Scientist: An asparagine sits amid acidic and hydrophobic residues on a helix of our target, a YolD-like family protein from Staphylococcus. How does the starting nanobody meet it?

The target sequence: MIPEKYERLEQYIQGQNKIEKPLLSEDQIENINDTLASKMIDNTLAKIQYFANGYIKSVQGIIHKVDTLDSVLYIYTDDVLMPVKLTDIYNIE

The starting nanobody: QLQLVESGGGLVQAGGSMRLSCAASRNSALYTAGWHRQAPGKQRELVAKITETITTYADSVKGRFTISRDNTKNTVYLQMNSLKVEDTAVYYCAARKVVGDILYWGQGTQVTVSS

This is the structural model for those sequences.
Amino acid sequence: MIPEKYERLEQYIQGQNKIEKPLLSEDQIENINDTLASKMIDNTLAKIQYFANGYIKSVQGIIHKVDTLDSVLYIYTDDVLMPVKLTDIYNIE
Amino acid sequence: QLQLVESGGGLVQAGGSMRLSCAASRNSALYTAGWHRQAPGKQRELVAKITETITTYADSVKGRFTISRDNTKNTVYLQMNSLKVEDTAVYYCAARKVVGDILYWGQGTQVTVSS
């Protein structure tokens, strides 16, 4: 395997396809907050799409808590408790 | 859409008490809620604010007003004691959701304090 070659190609592709951080509509924000409330009440599996470094990325897991002072949501995945900035959230399903 | 509906306003004599309620129309992840007021000819001002852990009051109402929240009813309350004529205003409920930087406002309820 040639990891360095793949890493350079990925960097080139990422530079070609980067987007600006999307602005969310009121309806999108409403849906995110309704879904967040439901997932925390039911303690069910969630998929969070979030903006990072010019791309929309995703993570799946159980939402552990929201820290509104630090503006971070914590989601528990297989082996990791992962923080997601509230301002970076694009969608929750 | 999230709607905030105020109730409990009306006419009260100075020294009296009144309780305002603000009901949210649906379950949503809410971070902060509060009460603002606007007297005729004046700018709208913050009266009280509540988050999960912190309450904040305007200096003019400290010790007389109490903000509280009942999450089971999606309702925020403002208990107003020792009312003064200066408290006469339209009182507006406001809330922010956990995600997004959008402040939602109610339509307002009139509070009139007579001497």

Colleague: Every structure and binding effect here is computed, not measured. Numbering runs sequentially along each chain, without an antibody scheme. That asparagine, target N33, hydrogen-bonds to the binder's backbone at A29 in the CDR1 loop and at V98 and V99 in CDR3. Each candidate is built on the reference, the best design so far, and replaces it only if predicted to bind better.

Scientist: What happens with A29→F and V99→L?

Colleague: Binder A29 rests against target N33 and L36, and V99 against target I32. The pair is predicted to be tolerated, with no gain. The binder shifts: F29 meets target A37 and M40 but loses the N33 bond, while L99 adds target L86. Gains and losses may cancel.

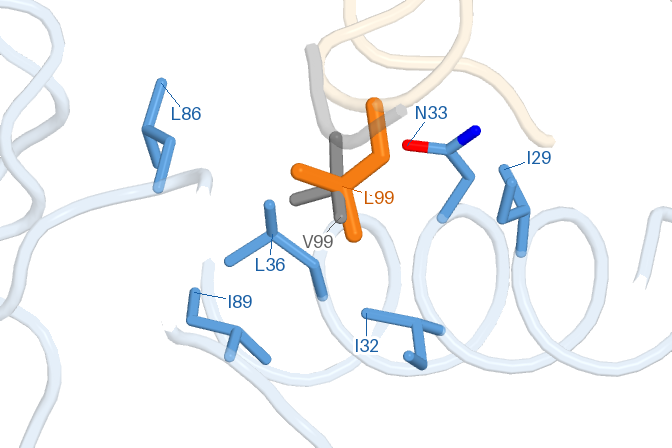
V99→L near target I32, N33 and L86, with the old side chain gray, the new one orange and target residues blue. Dashes in these pictures mark polar contacts in a single prediction; the description keeps to bonds found in a majority of the models.

Scientist: And S28→Y with V98→I?

Colleague: Binder S28 hydrogen-bonds to target D34, and V98 lies against target L36 and L86. Predicted affinity falls sharply, and the binder cannot be placed reliably. Either larger side chain might crowd the interface.

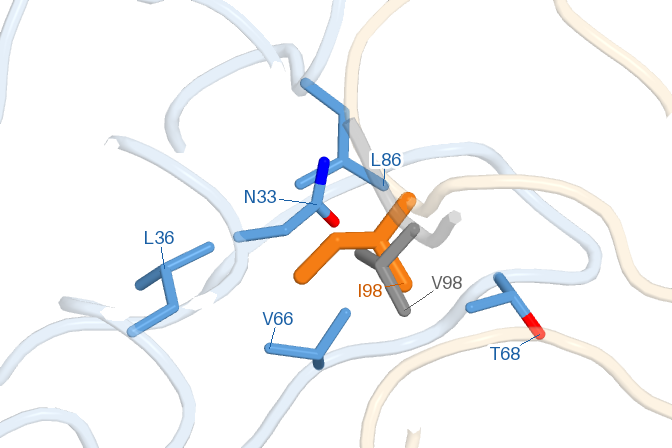
V98→I beside target N33, L36, V66 and L86.

Scientist: Suppose V99→L comes with K97→F.

Colleague: Binder K97 touches target N33, and V99 target I32. Predicted affinity is about unchanged. F97 still meets N33, L99 adds target I89, and binder Y104 gains hydrogen bonds to target E26 and E30, while binder Q1 loses its bond to E30. The lysine seems replaceable.

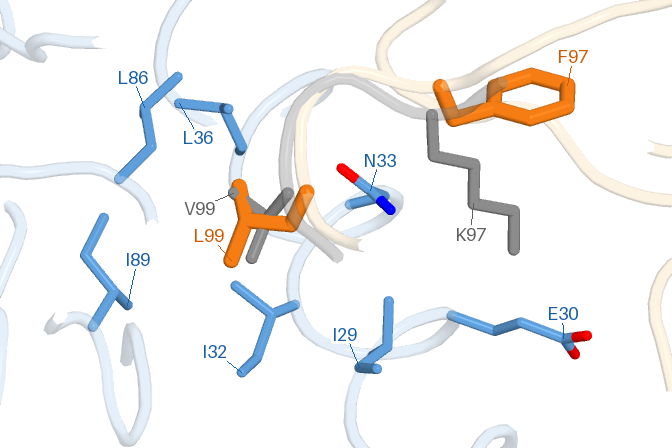
K97→F and V99→L with target I32, N33 and I89.

Scientist: What about R26→N alone?

Colleague: Binder R26 forms salt bridges with target E30 and D34. This mutation is predicted to be severely damaging, and no dependable pose emerges. Those acids lie one helical turn apart, and a short, neutral asparagine probably cannot replace a long, positive side chain spanning them.

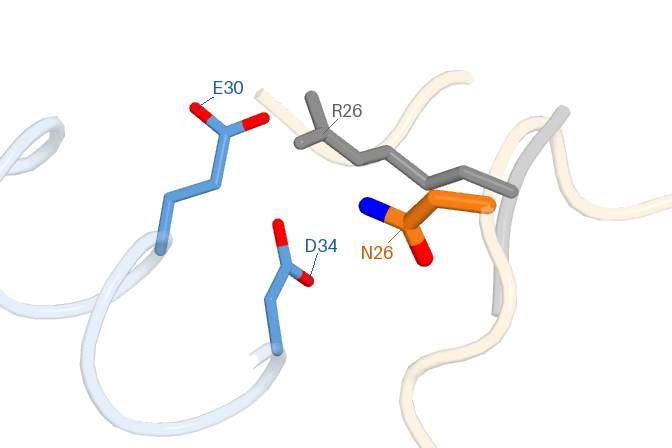
R26→N near target E30 and D34, with the variant laid onto the earlier design's pose.

Scientist: And R26→H together with N27→P?

Colleague: Binder R26 bridges those acids, while N27 only grazes target D34. The candidate is predicted to bind worse. In a shifted pose, H26 hydrogen-bonds to D34 and P27 meets target A37 and I41, but the salt bridges and binder S28's hydrogen bond disappear. Histidine is mostly uncharged, which may explain part of the loss.

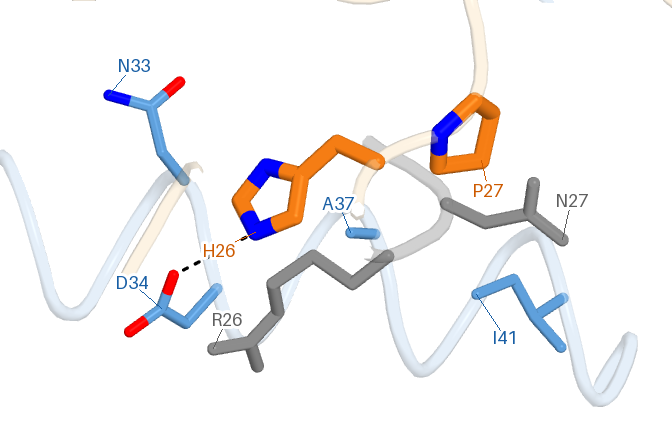
R26→H and N27→P near target D34, A37 and I41, with the old binder laid onto the new pose.

Scientist: How do R26→K and Y31→A fare?

Colleague: Binder R26 pairs with target E30 and D34, and Y31 leans on target T68. Predicted affinity rises, and this becomes the reference. K26 keeps both salt bridges, A31 still touches T68, and binder V98 and V99 reach target V66 and I89, respectively. A smaller residue at 31 may let the loops settle closer, though this pair doesn't separate the two effects.

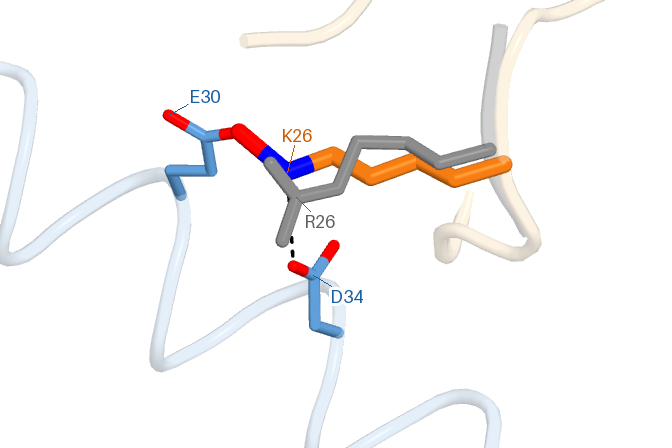
R26→K beside target E30 and D34.

Scientist: What of A29→F with A31→Y?

Colleague: Binder A29 now contacts target N33, L36 and A37, and A31 target T68. The modelled interaction gets much weaker. Neither ring finds a lasting contact, and binder K26 loses its bridge to target D34. Bulk may displace CDR1, although the first candidate accommodates both rings, so the surrounding sequence probably matters.

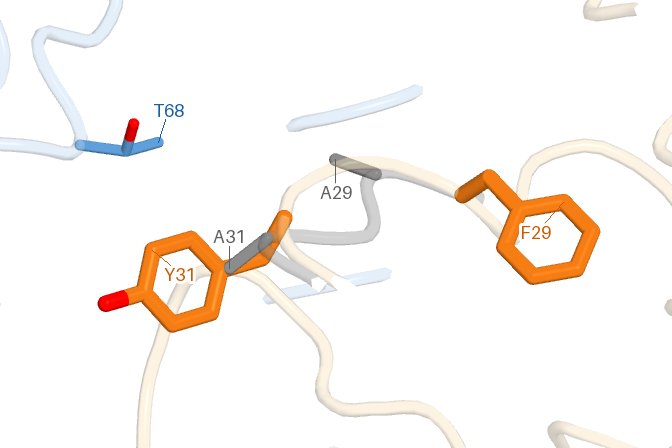
A29→F and A31→Y with target T68, the old binder laid onto the new pose.

Scientist: In CDR3, what do K97→I and G100→S do?

Colleague: Binder K97 contacts target N33, and G100 just brushes target I29. Together the mutations are predicted to be very harmful. I97 keeps the N33 contact and S100 rests on I29, but CDR1's hydrogen bonds rearrange, with binder S28 trading target D34 for N33. A branched residue or the loss of glycine's flexibility might disturb how both loops sit.

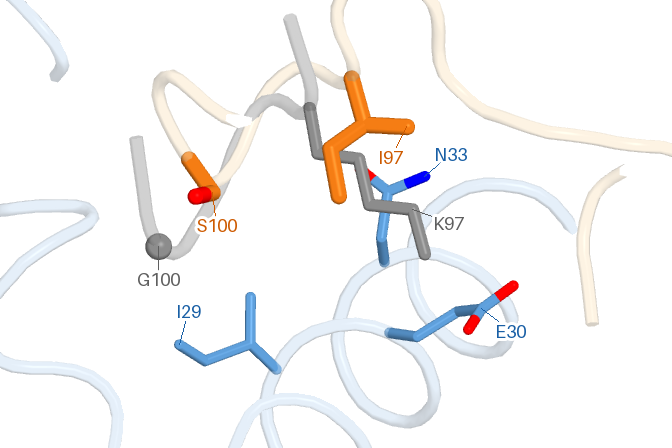
K97→I and G100→S near target I29, E30 and N33.

Scientist: And E52→Y, in CDR2?

Colleague: Binder E52 makes only glancing contact with target V66. Predicted affinity falls. The tyrosine finds no stable partner, and binder A29 loses touch with target A37. These small contact changes don't clearly explain the result.

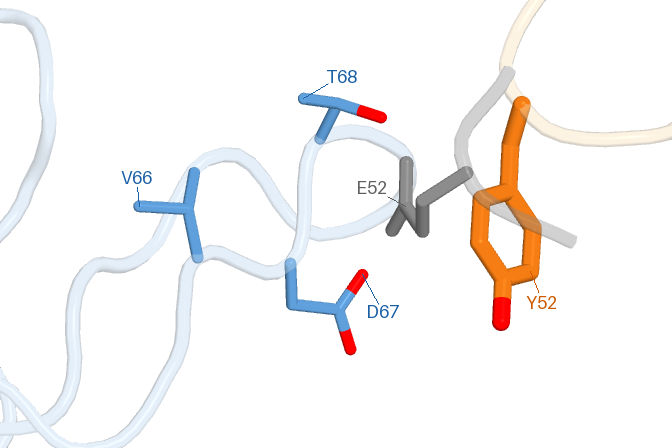
E52→Y near target V66, D67 and T68.

Scientist: What if the candidate has both V98→I and V99→I?

Colleague: Binder V98 sits against target L36, V66 and L86, and V99 against target I32 and I89. It is predicted to bind worse. I98 keeps the same partners, but I99 moves to target I29, N33 and L86, and binder K26 fits less closely against the acids. The hydrophobic patch seems sensitive to shape as well as chemistry.

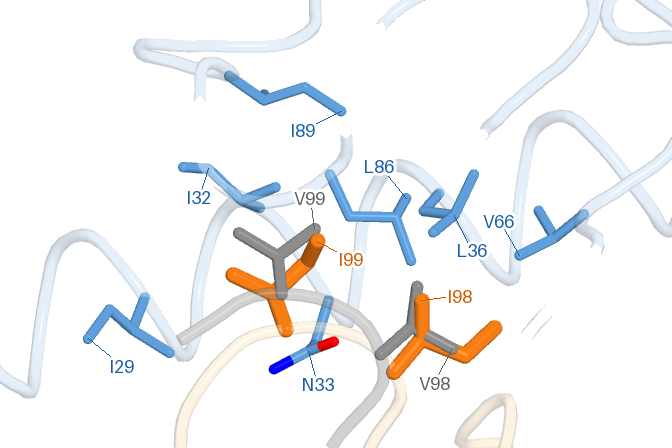
V98→I and V99→I among target I29, I32, N33, L36 and L86.

Scientist: How about K97→G by itself?

Colleague: Binder K97 lies against target N33. The mutation is predicted to be advantageous, and it joins the reference. Glycine hardly reaches N33; binder I102 gains contact with target E26, while the CDR3 valines lose target V66 and I89. The contacts don't account for the gain. Perhaps glycine lets the loop adopt a less strained shape.

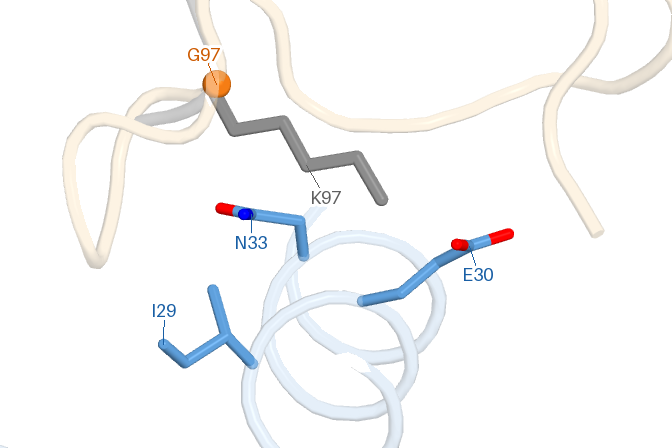
K97→G beside target I29, E30 and N33.

Scientist: What does the reversal K26→R do here?

Colleague: Binder K26 lies along target E30 and D34 and pairs with both charges. The swap is predicted to be harmless but no improvement, so lysine stays. Arginine makes the same salt bridges, suggesting that either positive residue serves, and that the earlier gain owes more to Y31→A.

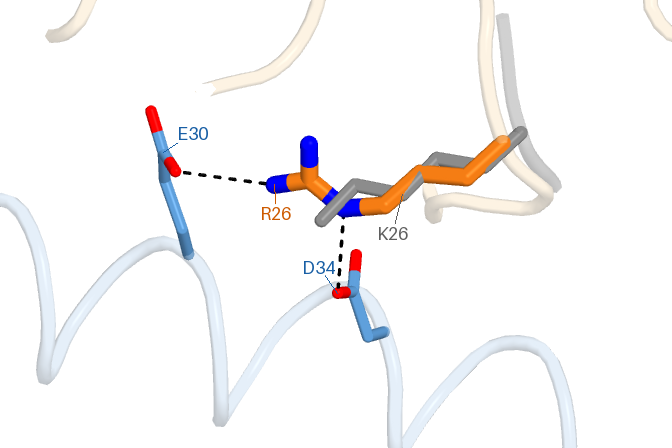
K26→R beside target E30 and D34.

Scientist: And A33→M with I102→P?

Colleague: Binder A33 has no persistent target contact, while I102 touches target E26 and I29. The modelled interaction gets stronger, and both mutations enter the reference. M33 also stays off the target, and P102 keeps only I29. Proline might stiffen CDR3, or methionine might support the loops from within, but neither can be credited alone.

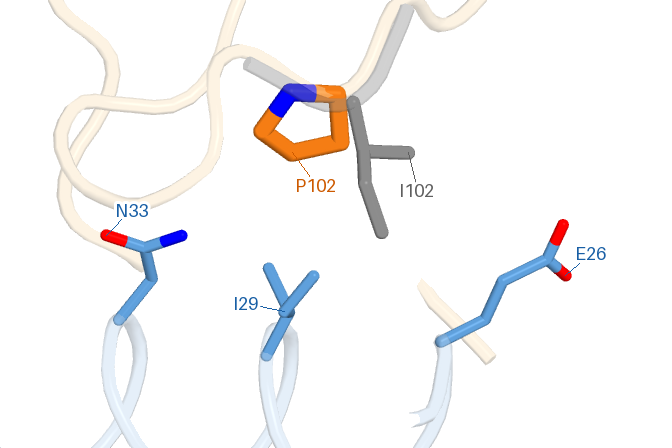
I102→P near target E26, I29 and N33.

Scientist: What happens when K26→R and V99→L are combined?

Colleague: Binder K26 bridges the two target acids, and V99 contacts target I32 and N33. Predicted affinity falls, although each mutation appears in a tolerated candidate earlier. R26 keeps both bridges and L99 adds target I29 and I89, but binder V98 loses its backbone bond to N33. The altered loop may have less room for leucine.

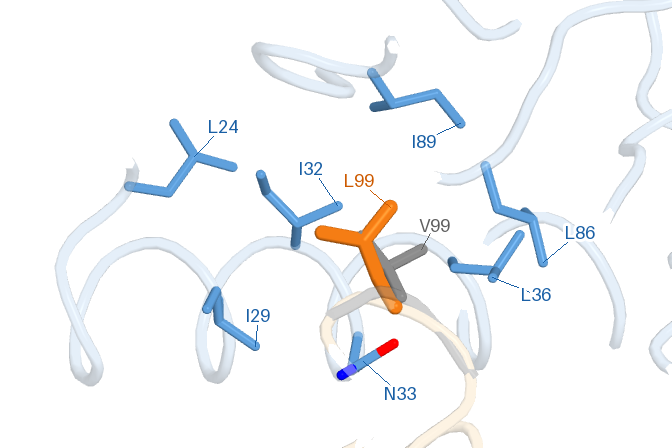
V99→L among target I29, I32, N33 and I89.

Scientist: What about G100→V and Y104→M?

Colleague: Binder G100 skims target I29, and Y104 skims target E30. The candidate is predicted to bind far worse. V100 meets target T87, M104 has no settled partner, and binder D101 replaces P102 against I29. CDR3 apparently rearranges, possibly because position 100 needs glycine's backbone freedom, though losing the tyrosine could matter too.

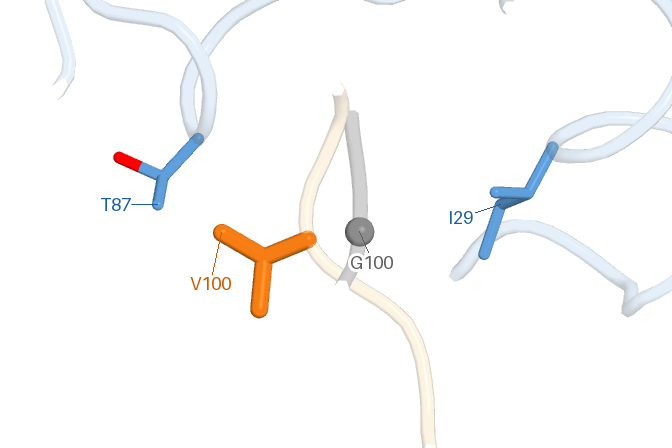
G100→V with target I29 and T87.

Scientist: And N27→S with V98→S?

Colleague: Binder N27 lightly touches target D34, A37 and I41, while V98 nestles against target L36 and L86 and bonds to N33. The pair is predicted to be highly damaging, leaving no trustworthy pose. A small, polar serine at 98 probably suits those leucines poorly, but its effect isn't isolated.

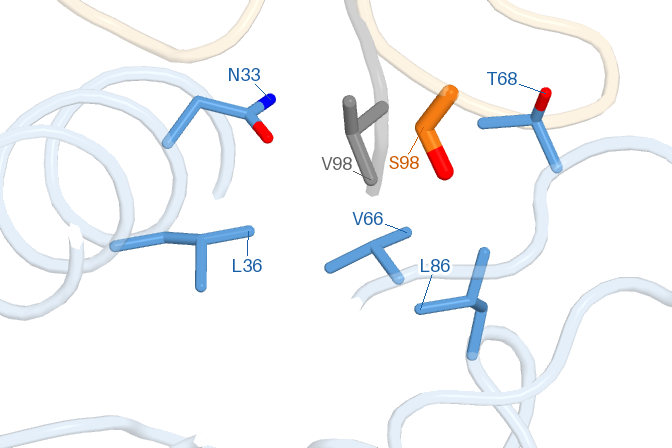
V98→S near target N33, L36 and L86, with the variant laid onto the earlier design's pose.

Scientist: Which candidate ranks highest overall?

Colleague: The one carrying R26→K, Y31→A, A33→M, K97→G and I102→P. It is predicted to bind far better than the start, with a confidently modelled interface.

Its sequence: QLQLVESGGGLVQAGGSMRLSCAASKNSALATMGWHRQAPGKQRELVAKITETITTYADSVKGRFTISRDNTKNTVYLQMNSLKVEDTAVYYCAARGVVGDPLYWGQGTQVTVSS

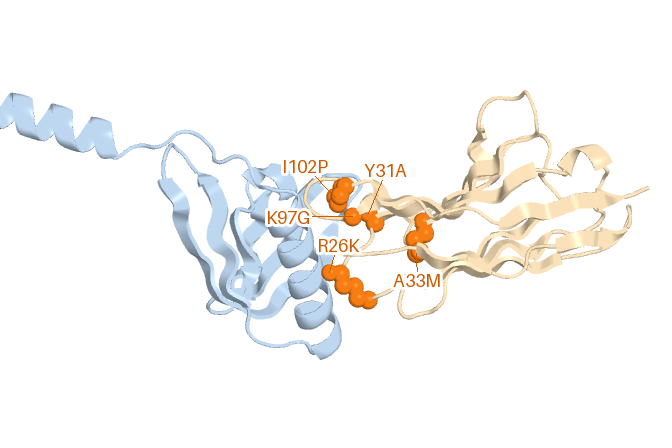
The whole final complex, with the target pale blue, the binder pale orange and side chains that differ from the start as orange spheres.

Scientist: So what does this target want from a binder?

Colleague: The predictions favor backbone hydrogen bonds to target N33 from binder positions 29, 98 and 99. For target E30 and D34, they favor lysine or arginine at binder 26, supported by hydrogen bonds from binder S28 and the backbone of L2. For target I32, L36 and L86, they favor compact, hydrophobic valines at binder 98 and 99. Around these, the preferred binder has alanines at 29 and 31, glycines at 97 and 100, and M33 together with P102.

They disfavor losing the positive charge at binder 26 or placing tyrosine at 52. Paired mutations also argue, less directly, against crowding CDR1 with aromatic rings, making 98 larger or polar, and replacing G100. Larger side chains often add contacts here without raising predicted affinity.